The starting design is a nanobody, a single antibody domain, docked against the GSKIP domain-containing protein from Pichia. The structures and the binding verdicts alike come from computation; nobody has measured these affinities, so every outcome below is a prediction. Residues are numbered sequentially along each chain, not by an antibody scheme.

Target sequence: MSEVFCLKEYQFIVDNYTKLKYLEPLITKIELVKSDHSSSHLKVTWIEQVSERVFVDHEGWYVNPSEKYPTFEALAMKRSGGYHVKWGEALTERLNELDQLESD

Starting design: QVQLQESGGGLVQPGGSLRLSCAASGSTSGIDVLGWYRQDPGKGRELVALIQSDGPIIYAGSVKGRFTISRDNAKNTVYLEMSSLKPEDTAVYYCNAVKFLRGGGLEAFWGQGTQVTVSS

The binder sits on a largely helical face of the target. Three of its loops and part of its framework share the work. At the center is the target's Trp87, packed against by the binder's Val33 in CDR1, Leu50, Gln52 and Ile58 in CDR2, and Phe100 in CDR3. Asp54 and Pro56 extend CDR2 toward the target's Pro70, Ala74 and Met77. On the other side, the framework residues Tyr37, Leu47 and Trp110 pack around the target's Thr92 and Leu95, while Arg45 forms a salt bridge with Asp99 and a backbone hydrogen bond to Asn96. Val98 and Leu106 of CDR3 rest on the target's Leu95 and Leu98. This design is the first parent sequence.

Trial 1 makes the swap p.Gly104Leu in CDR3. Gly104 has only slight contact with the target's Asn16, Leu20 and Tyr22. It would seem that p.Gly104Leu leaves predicted affinity for the target about where it was. Leu104 does pack on the target's Lys19 and Leu20, so the contacts alone don't explain the lack of a gain. The parent sequence keeps Gly104.

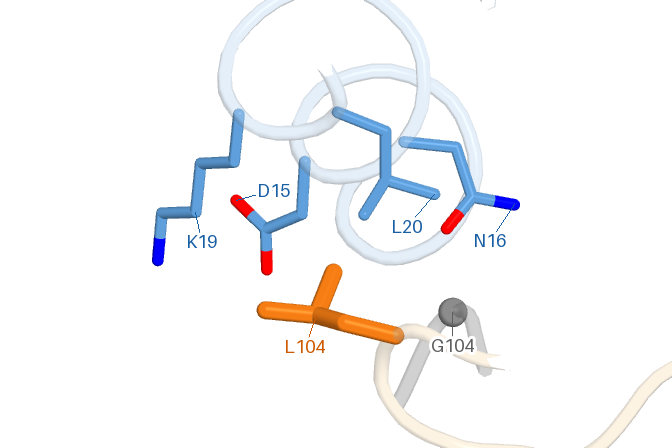
Close-up of p.Gly104Leu, with the old side chain gray, the new one orange, and the target's Asp15, Asn16, Lys19 and Leu20 blue. The close-ups each come from a single predicted structure, whose polar contacts are dashed; the text goes by what most predictions agree on, which may be fewer bonds.

Trial 2 turns to p.Val98Pro, also in CDR3. Val98 packs on the target's Leu95. The predicted binding call for p.Val98Pro against the target is a loss. The model gives no dependable placement for Pro98, so its contacts can't be read. One possible reason is that proline's rigid ring restricts the loop here. Val98 stays in the parent sequence.

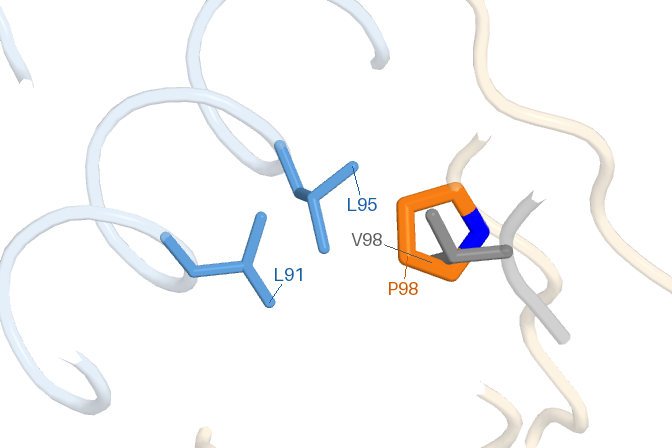
Close-up of p.Val98Pro beside the target's Leu91 and Leu95.

Trial 3 pairs two CDR2 swaps, p.Asp54Gly/p.Ile58Leu. Asp54 packs on the target's Pro70, and Ile58 packs on His84 and Trp87. Bottom line on p.Asp54Gly/p.Ile58Leu: predicted binding is essentially unaffected. Gly54 keeps only a faint touch on Pro70, while Leu58 holds His84 and exchanges Trp87 for Gly88. The binder's Phe100 also picks up packing on the target's Leu91. Leucine and isoleucine are similar in size and greasiness, which may be why little changes, though the pair can't be separated. Neither swap is carried forward.

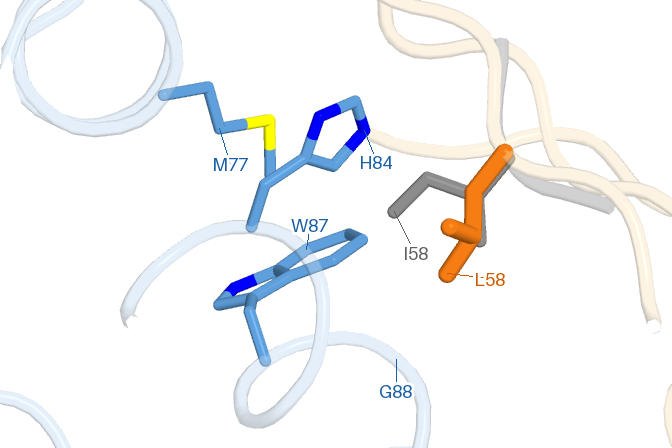
Close-up of p.Ile58Leu beside the target's Met77, His84, Trp87 and Gly88.

Trial 4 combines p.Asn96Phe/p.Phe100Tyr in CDR3. Asn96 just grazes the target's Leu95, and Phe100 packs on Trp87. It would seem that p.Asn96Phe/p.Phe100Tyr leaves predicted affinity for the target lower. Phe96 now packs on Leu95, and Tyr100 both packs on Trp87 and hydrogen-bonds to it. Yet the whole pose shifts: the binder's Tyr37 loses its contacts with Thr92, and Arg45 loses its backbone hydrogen bond to Asn96. Those framework losses may outweigh the local gains, and neither swap can be blamed alone. The parent sequence is unchanged.

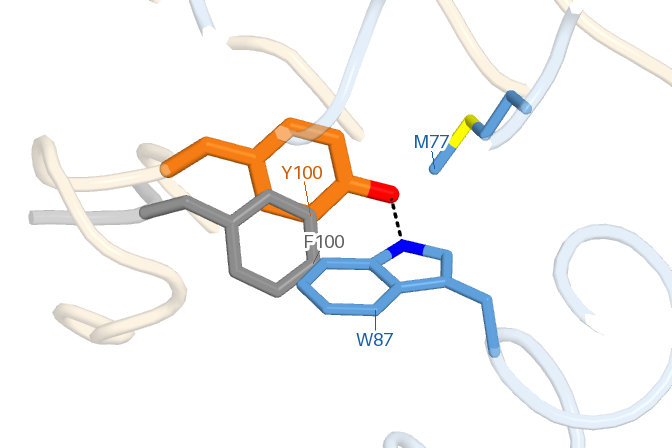
Close-up of p.Phe100Tyr beside the target's Met77 and Trp87, with the old binder laid onto the new pose.

Trial 5 tests p.Asn96Ile/p.Leu106Val, again in CDR3. Asn96 has its light contact with the target's Leu95, and Leu106 packs on Leu98. The predicted binding call for p.Asn96Ile/p.Leu106Val against the target is no real change. Ile96 packs on Leu95, but the smaller Val106 has only a glancing contact with Tyr22. The binder's Arg45 loses both its salt bridge with Asp99 and its backbone hydrogen bond to Asn96, and Val98 lets go of Leu95. Contact losses of this kind would suggest a worse result, so the contacts don't account for the verdict. Both original residues remain.

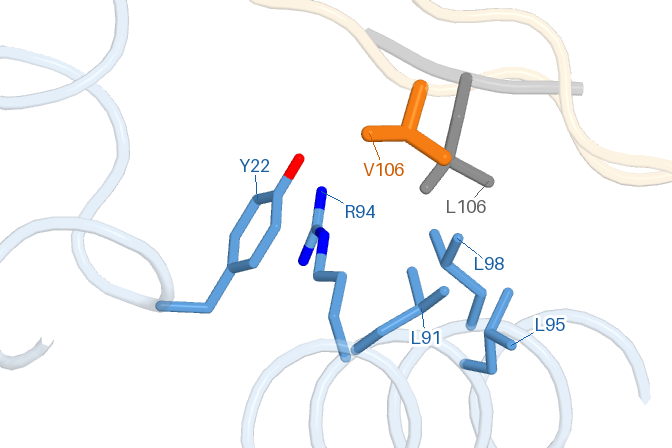
Close-up of p.Leu106Val beside the target's Tyr22, Leu91, Arg94, Leu95 and Leu98.

Trial 6 makes p.Leu106Phe on its own. In the parent sequence, Leu106 packs on the target's Leu98. Bottom line on p.Leu106Phe: much poorer predicted binding. Phe106 has no reliable position in the model, so there are no new contacts to report. Phenylalanine is bulkier than leucine, and a likely reading is that this spot lacks room for it. Leu106 stays.

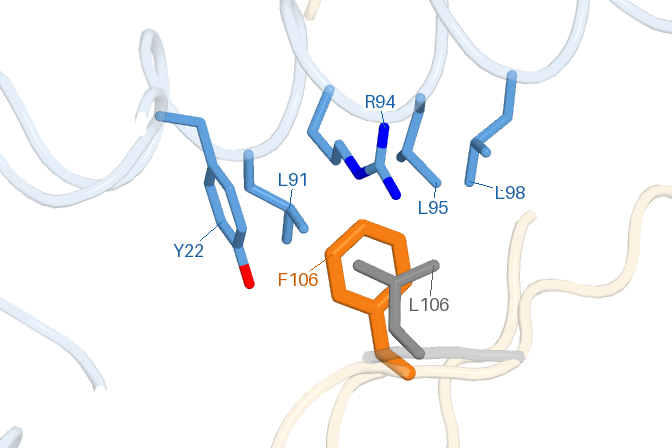
Close-up of p.Leu106Phe beside the target's Tyr22, Leu91, Arg94, Leu95 and Leu98, with the variant laid onto the earlier design's pose.

Trial 7 returns to position 98 with p.Val98Tyr. Val98 is the small greasy residue that packs on the target's Leu95. It would seem that p.Val98Tyr leaves predicted affinity for the target much lower. Here too the model can't settle the new side chain. Tyrosine is far larger than valine and carries a polar hydroxyl, either of which may be unwelcome beside a leucine. Val98 is kept.

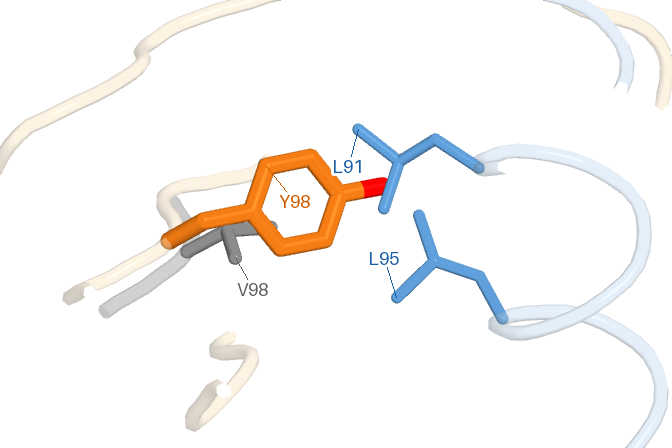
Close-up of p.Val98Tyr beside the target's Leu91 and Leu95, with the variant laid onto the earlier design's pose.

Trial 8 joins p.Leu50Phe in CDR2 with p.Phe100Val in CDR3. Both original residues pack on the target's Trp87. The predicted binding call for p.Leu50Phe/p.Phe100Val against the target is a loss. Neither new side chain is placed with confidence. The pair enlarges one neighbor of Trp87 and shrinks another, which may upset the packing there, but the trial can't say which swap matters more. Leu50 and Phe100 remain.

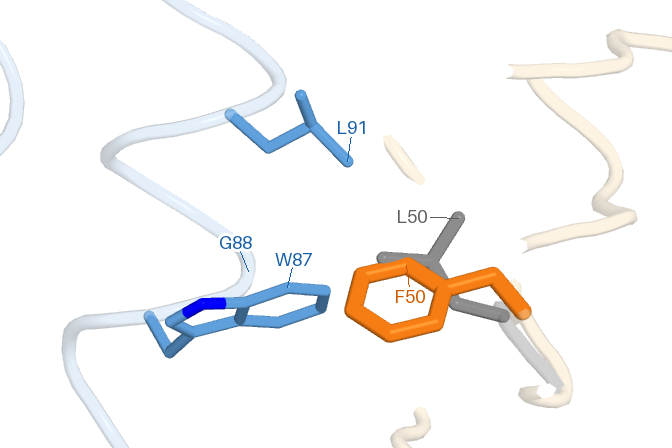
Close-up of p.Leu50Phe beside the target's Trp87, Gly88 and Leu91, with the variant laid onto the earlier design's pose.

Trial 9 combines p.Gln52Leu in CDR2 with p.Phe100Tyr in CDR3. Gln52 packs on the target's Met77 and Trp87, and Phe100 packs on Trp87. Bottom line on p.Gln52Leu/p.Phe100Tyr: predicted binding is about unaffected. Leu52 keeps both of the old contacts, whereas Tyr100 retains only weak contact with Glu73 and Trp87. An unchanged total could mean two null effects or two that cancel, and this trial alone can't tell them apart. The parent sequence takes neither swap.

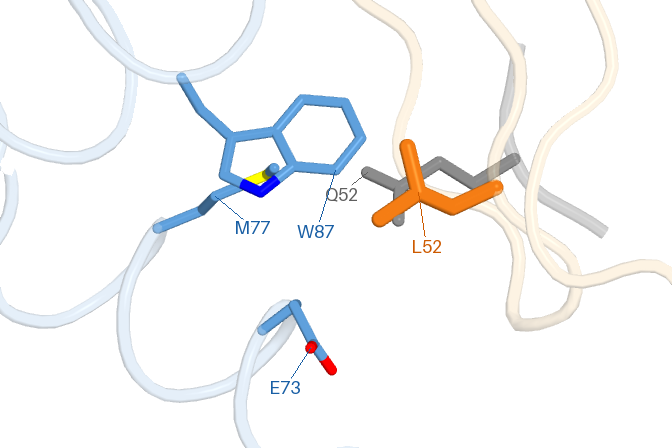
Close-up of p.Gln52Leu beside the target's Glu73, Met77 and Trp87.

Trial 10 makes p.Phe100Ile alone. Phe100 packs on the target's Trp87. It would seem that p.Phe100Ile leaves predicted affinity for the target lower. The model shows no trustworthy position for Ile100. Isoleucine is greasy but has no aromatic ring, so the likely loss is ring packing against the tryptophan. Phe100 stays.

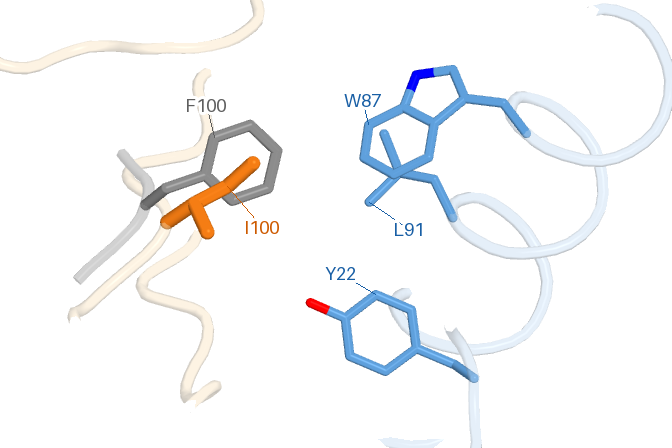
Close-up of p.Phe100Ile beside the target's Tyr22, Trp87 and Leu91.

Trial 11 places a larger residue in the glycine stretch of CDR3, p.Gly103Ile. Gly103 only brushes the target's Phe12. The predicted binding call for p.Gly103Ile against the target is no real change. Ile103 finds no lasting contact with the target, which fits a position that probably faces away from the interface. Gly103 is retained.

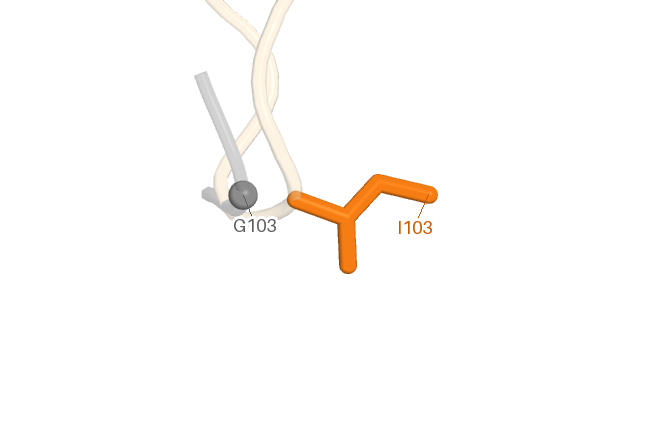
Close-up of p.Gly103Ile, where no target residue lies close enough to be drawn.

Trial 12 makes p.Gln52Leu by itself. Gln52 packs on the target's Met77 and Trp87. Bottom line on p.Gln52Leu: improved predicted binding. Leu52 packs on Trp87 alone, while the binder's Ile58 gains packing on Gly88. The likely reason is polarity: leucine has no amide group to bury against the greasy tryptophan. The swap is carried forward, and the parent sequence now has Leu52.

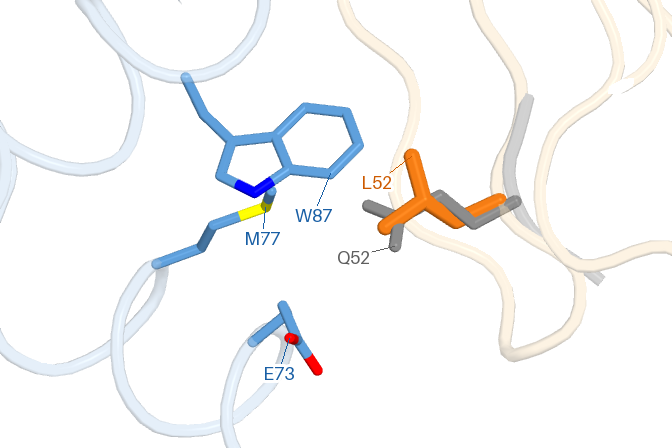
Close-up of p.Gln52Leu beside the target's Glu73, Met77 and Trp87.

Trial 13 adds p.Asp54His/p.Gly104Leu to that parent. Asp54, in CDR2, packs on the target's Pro70 and Thr71 and hydrogen-bonds to Thr71. Gly104, in CDR3, makes only faint contact with Phe12, Asn16, Leu20 and Tyr22. It would seem that p.Asp54His/p.Gly104Leu leaves predicted affinity for the target higher. His54 keeps the packing on Pro70 and Thr71 without the hydrogen bond, and Leu104 packs on Asp15, Asn16, Lys19 and Leu20. The binder's Ile58 also reaches Met77. Added contact surface from Leu104 may help, but the two swaps arrive together and the credit can't be divided. Both join the parent sequence.

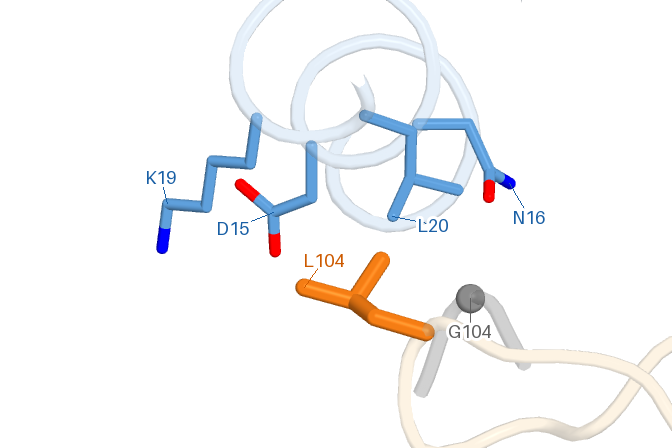
Close-up of p.Gly104Leu beside the target's Asp15, Asn16, Lys19 and Leu20.

Trial 14 tests p.Phe100Tyr alone in the new parent. Phe100 packs on the target's Trp87. The predicted binding call for p.Phe100Tyr against the target is a loss. Tyr100 has only marginal contact with Trp87, and the binder's Leu104 gives up its packing on Asp15 and Asn16. The added hydroxyl makes the ring more polar, which probably suits this greasy spot less well. Phe100 remains.

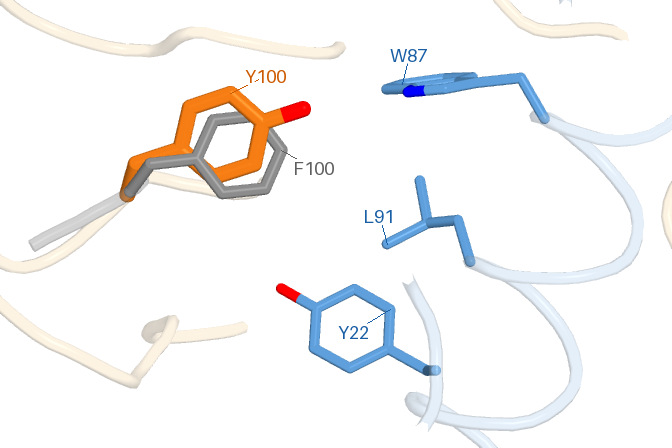
Close-up of p.Phe100Tyr beside the target's Tyr22, Trp87 and Leu91.

Trial 15 joins p.Val33Met in CDR1 with p.Arg102Met in CDR3. In this parent, Val33 packs on the target's Leu91, while Arg102 packs on Phe12 and forms a salt bridge with Glu9. Bottom line on p.Val33Met/p.Arg102Met: far poorer predicted binding. Met33 still packs on Leu91 and Met102 on Phe12, but methionine has no charge, so the salt bridge is gone. That loss is a plausible cause, though the effect of Met33 isn't isolated. The parent sequence keeps Val33 and Arg102.

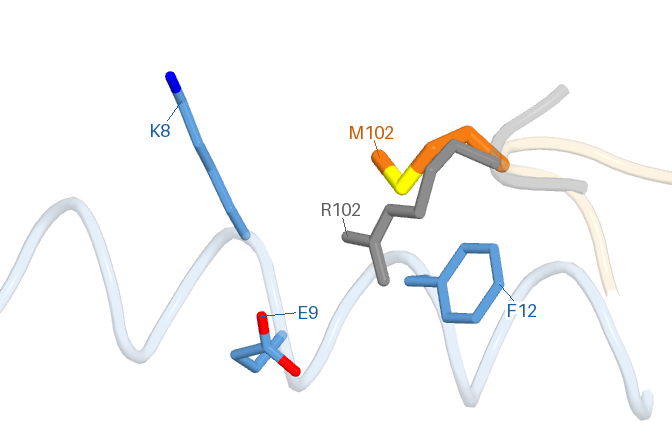
Close-up of p.Arg102Met beside the target's Lys8, Glu9 and Phe12.

Trial 16 makes p.Leu52Gln, restoring the starting residue at that position. Leu52 packs on the target's Trp87. It would seem that p.Leu52Gln leaves predicted affinity for the target lower. Gln52 packs on both Met77 and Trp87, but the binder's Ile58 loses Met77, and Pro56 trades Ala74 for His84. Having more partners doesn't rescue glutamine, which again suggests that its polar group is the burden. Leu52 stays.

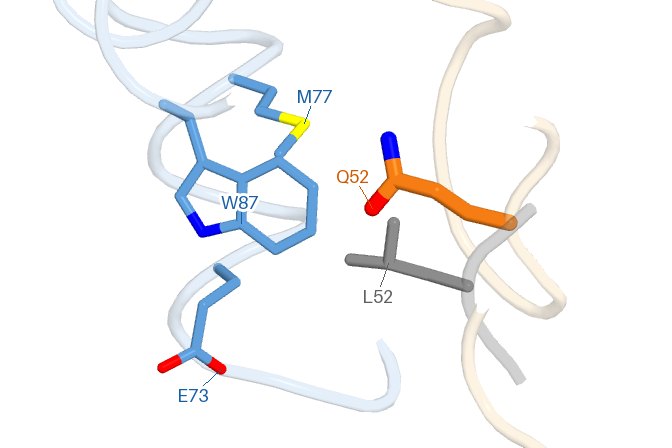
Close-up of p.Leu52Gln beside the target's Glu73, Met77 and Trp87.

Trial 17 makes p.Leu104Glu in CDR3. Leu104 packs on the target's Asp15, Asn16, Lys19 and Leu20. The predicted binding call for p.Leu104Glu against the target is a loss. Glu104 manages only slight contact with Leu20 and Arg94. A charged side chain probably gives up the greasy packing without gaining a salt bridge in return. Leu104 stays.

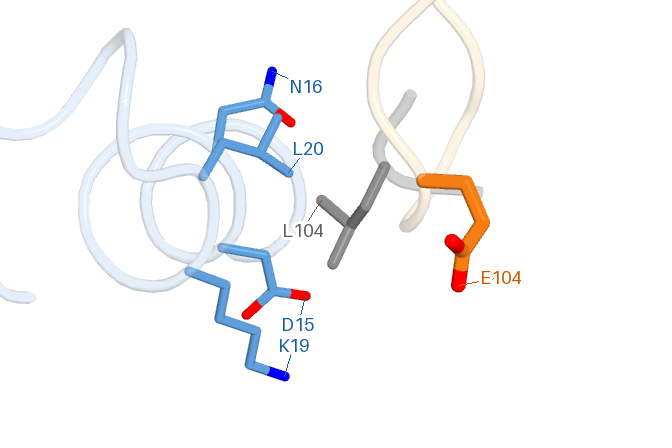
Close-up of p.Leu104Glu beside the target's Asp15, Asn16, Lys19 and Leu20.

Trial 18 makes p.Leu106Pro in CDR3. Leu106 packs on the target's Leu98. Bottom line on p.Leu106Pro: improved predicted binding. Pro106 packs on Tyr22, Leu91, Arg94 and Leu95 instead, and the binder's Phe100 adds Leu91. In exchange, Val33 loses Leu91, and Leu104 loses Asp15 and Asn16. A compact, greasy residue seems to suit this pocket. The swap is carried forward.

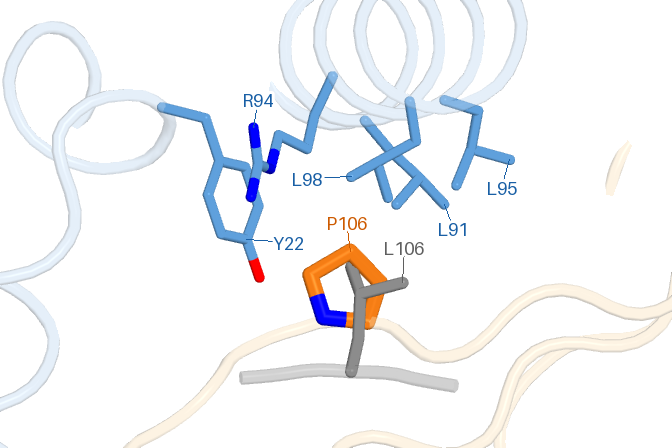
Close-up of p.Leu106Pro beside the target's Tyr22, Leu91, Arg94, Leu95 and Leu98.

The best design overall is therefore the starting nanobody with p.Gln52Leu/p.Asp54His/p.Gly104Leu/p.Leu106Pro, and its predicted binding is far better than the start's.

Final design: QVQLQESGGGLVQPGGSLRLSCAASGSTSGIDVLGWYRQDPGKGRELVALILSHGPIIYAGSVKGRFTISRDNAKNTVYLEMSSLKPEDTAVYYCNAVKFLRGLGPEAFWGQGTQVTVSS

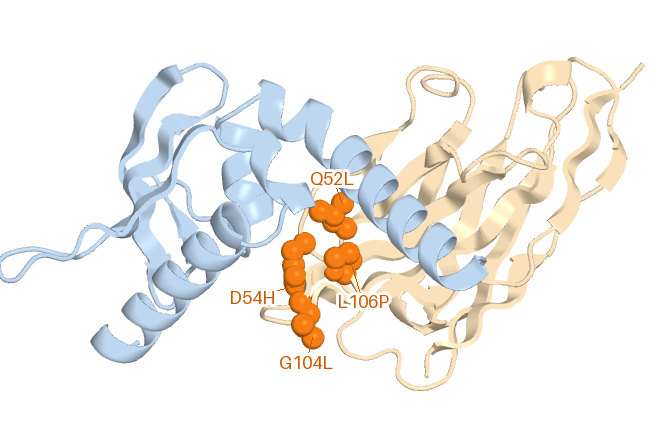
The whole final complex, with the target pale blue, the binder pale orange, and the side chains that differ from the start shown as orange spheres.

What this target wants, as far as the predictions show, is a greasy, well-fitted surface around its Trp87, flanked by a few polar anchors. Position 52 favors leucine over glutamine, a preference seen when the swap is made and again when it is reversed. Position 100 favors phenylalanine: isoleucine and tyrosine each do worse alone, and no combination that replaces it improves on its parent. Position 98 favors a small valine over proline or bulky tyrosine. Position 106 favors compact proline, tolerates valine in a pair, and does badly with phenylalanine.

Other lessons are less certain. At position 104, leucine is neutral alone in the starting design but part of a gain alongside His54, and glutamate is worse than leucine, so a greasy residue is the safer choice. His54 itself is never tested alone. Arg102 is best left in place, since the pair that removes it fares far worse, though Met33 may share the blame. The framework contacts of Tyr37, Leu47, Arg45 and Trp110 with the target's Gly88, Thr92, Leu95, Asn96 and Asp99 persist in the final design and are worth preserving, although none of those four residues is itself varied. The predictions advise against polar or charged groups where greasy packing is needed, and against oversized side chains in the tight parts of CDR3. They also caution against judging a swap by its number of contacts, because added contacts often bring no predicted gain.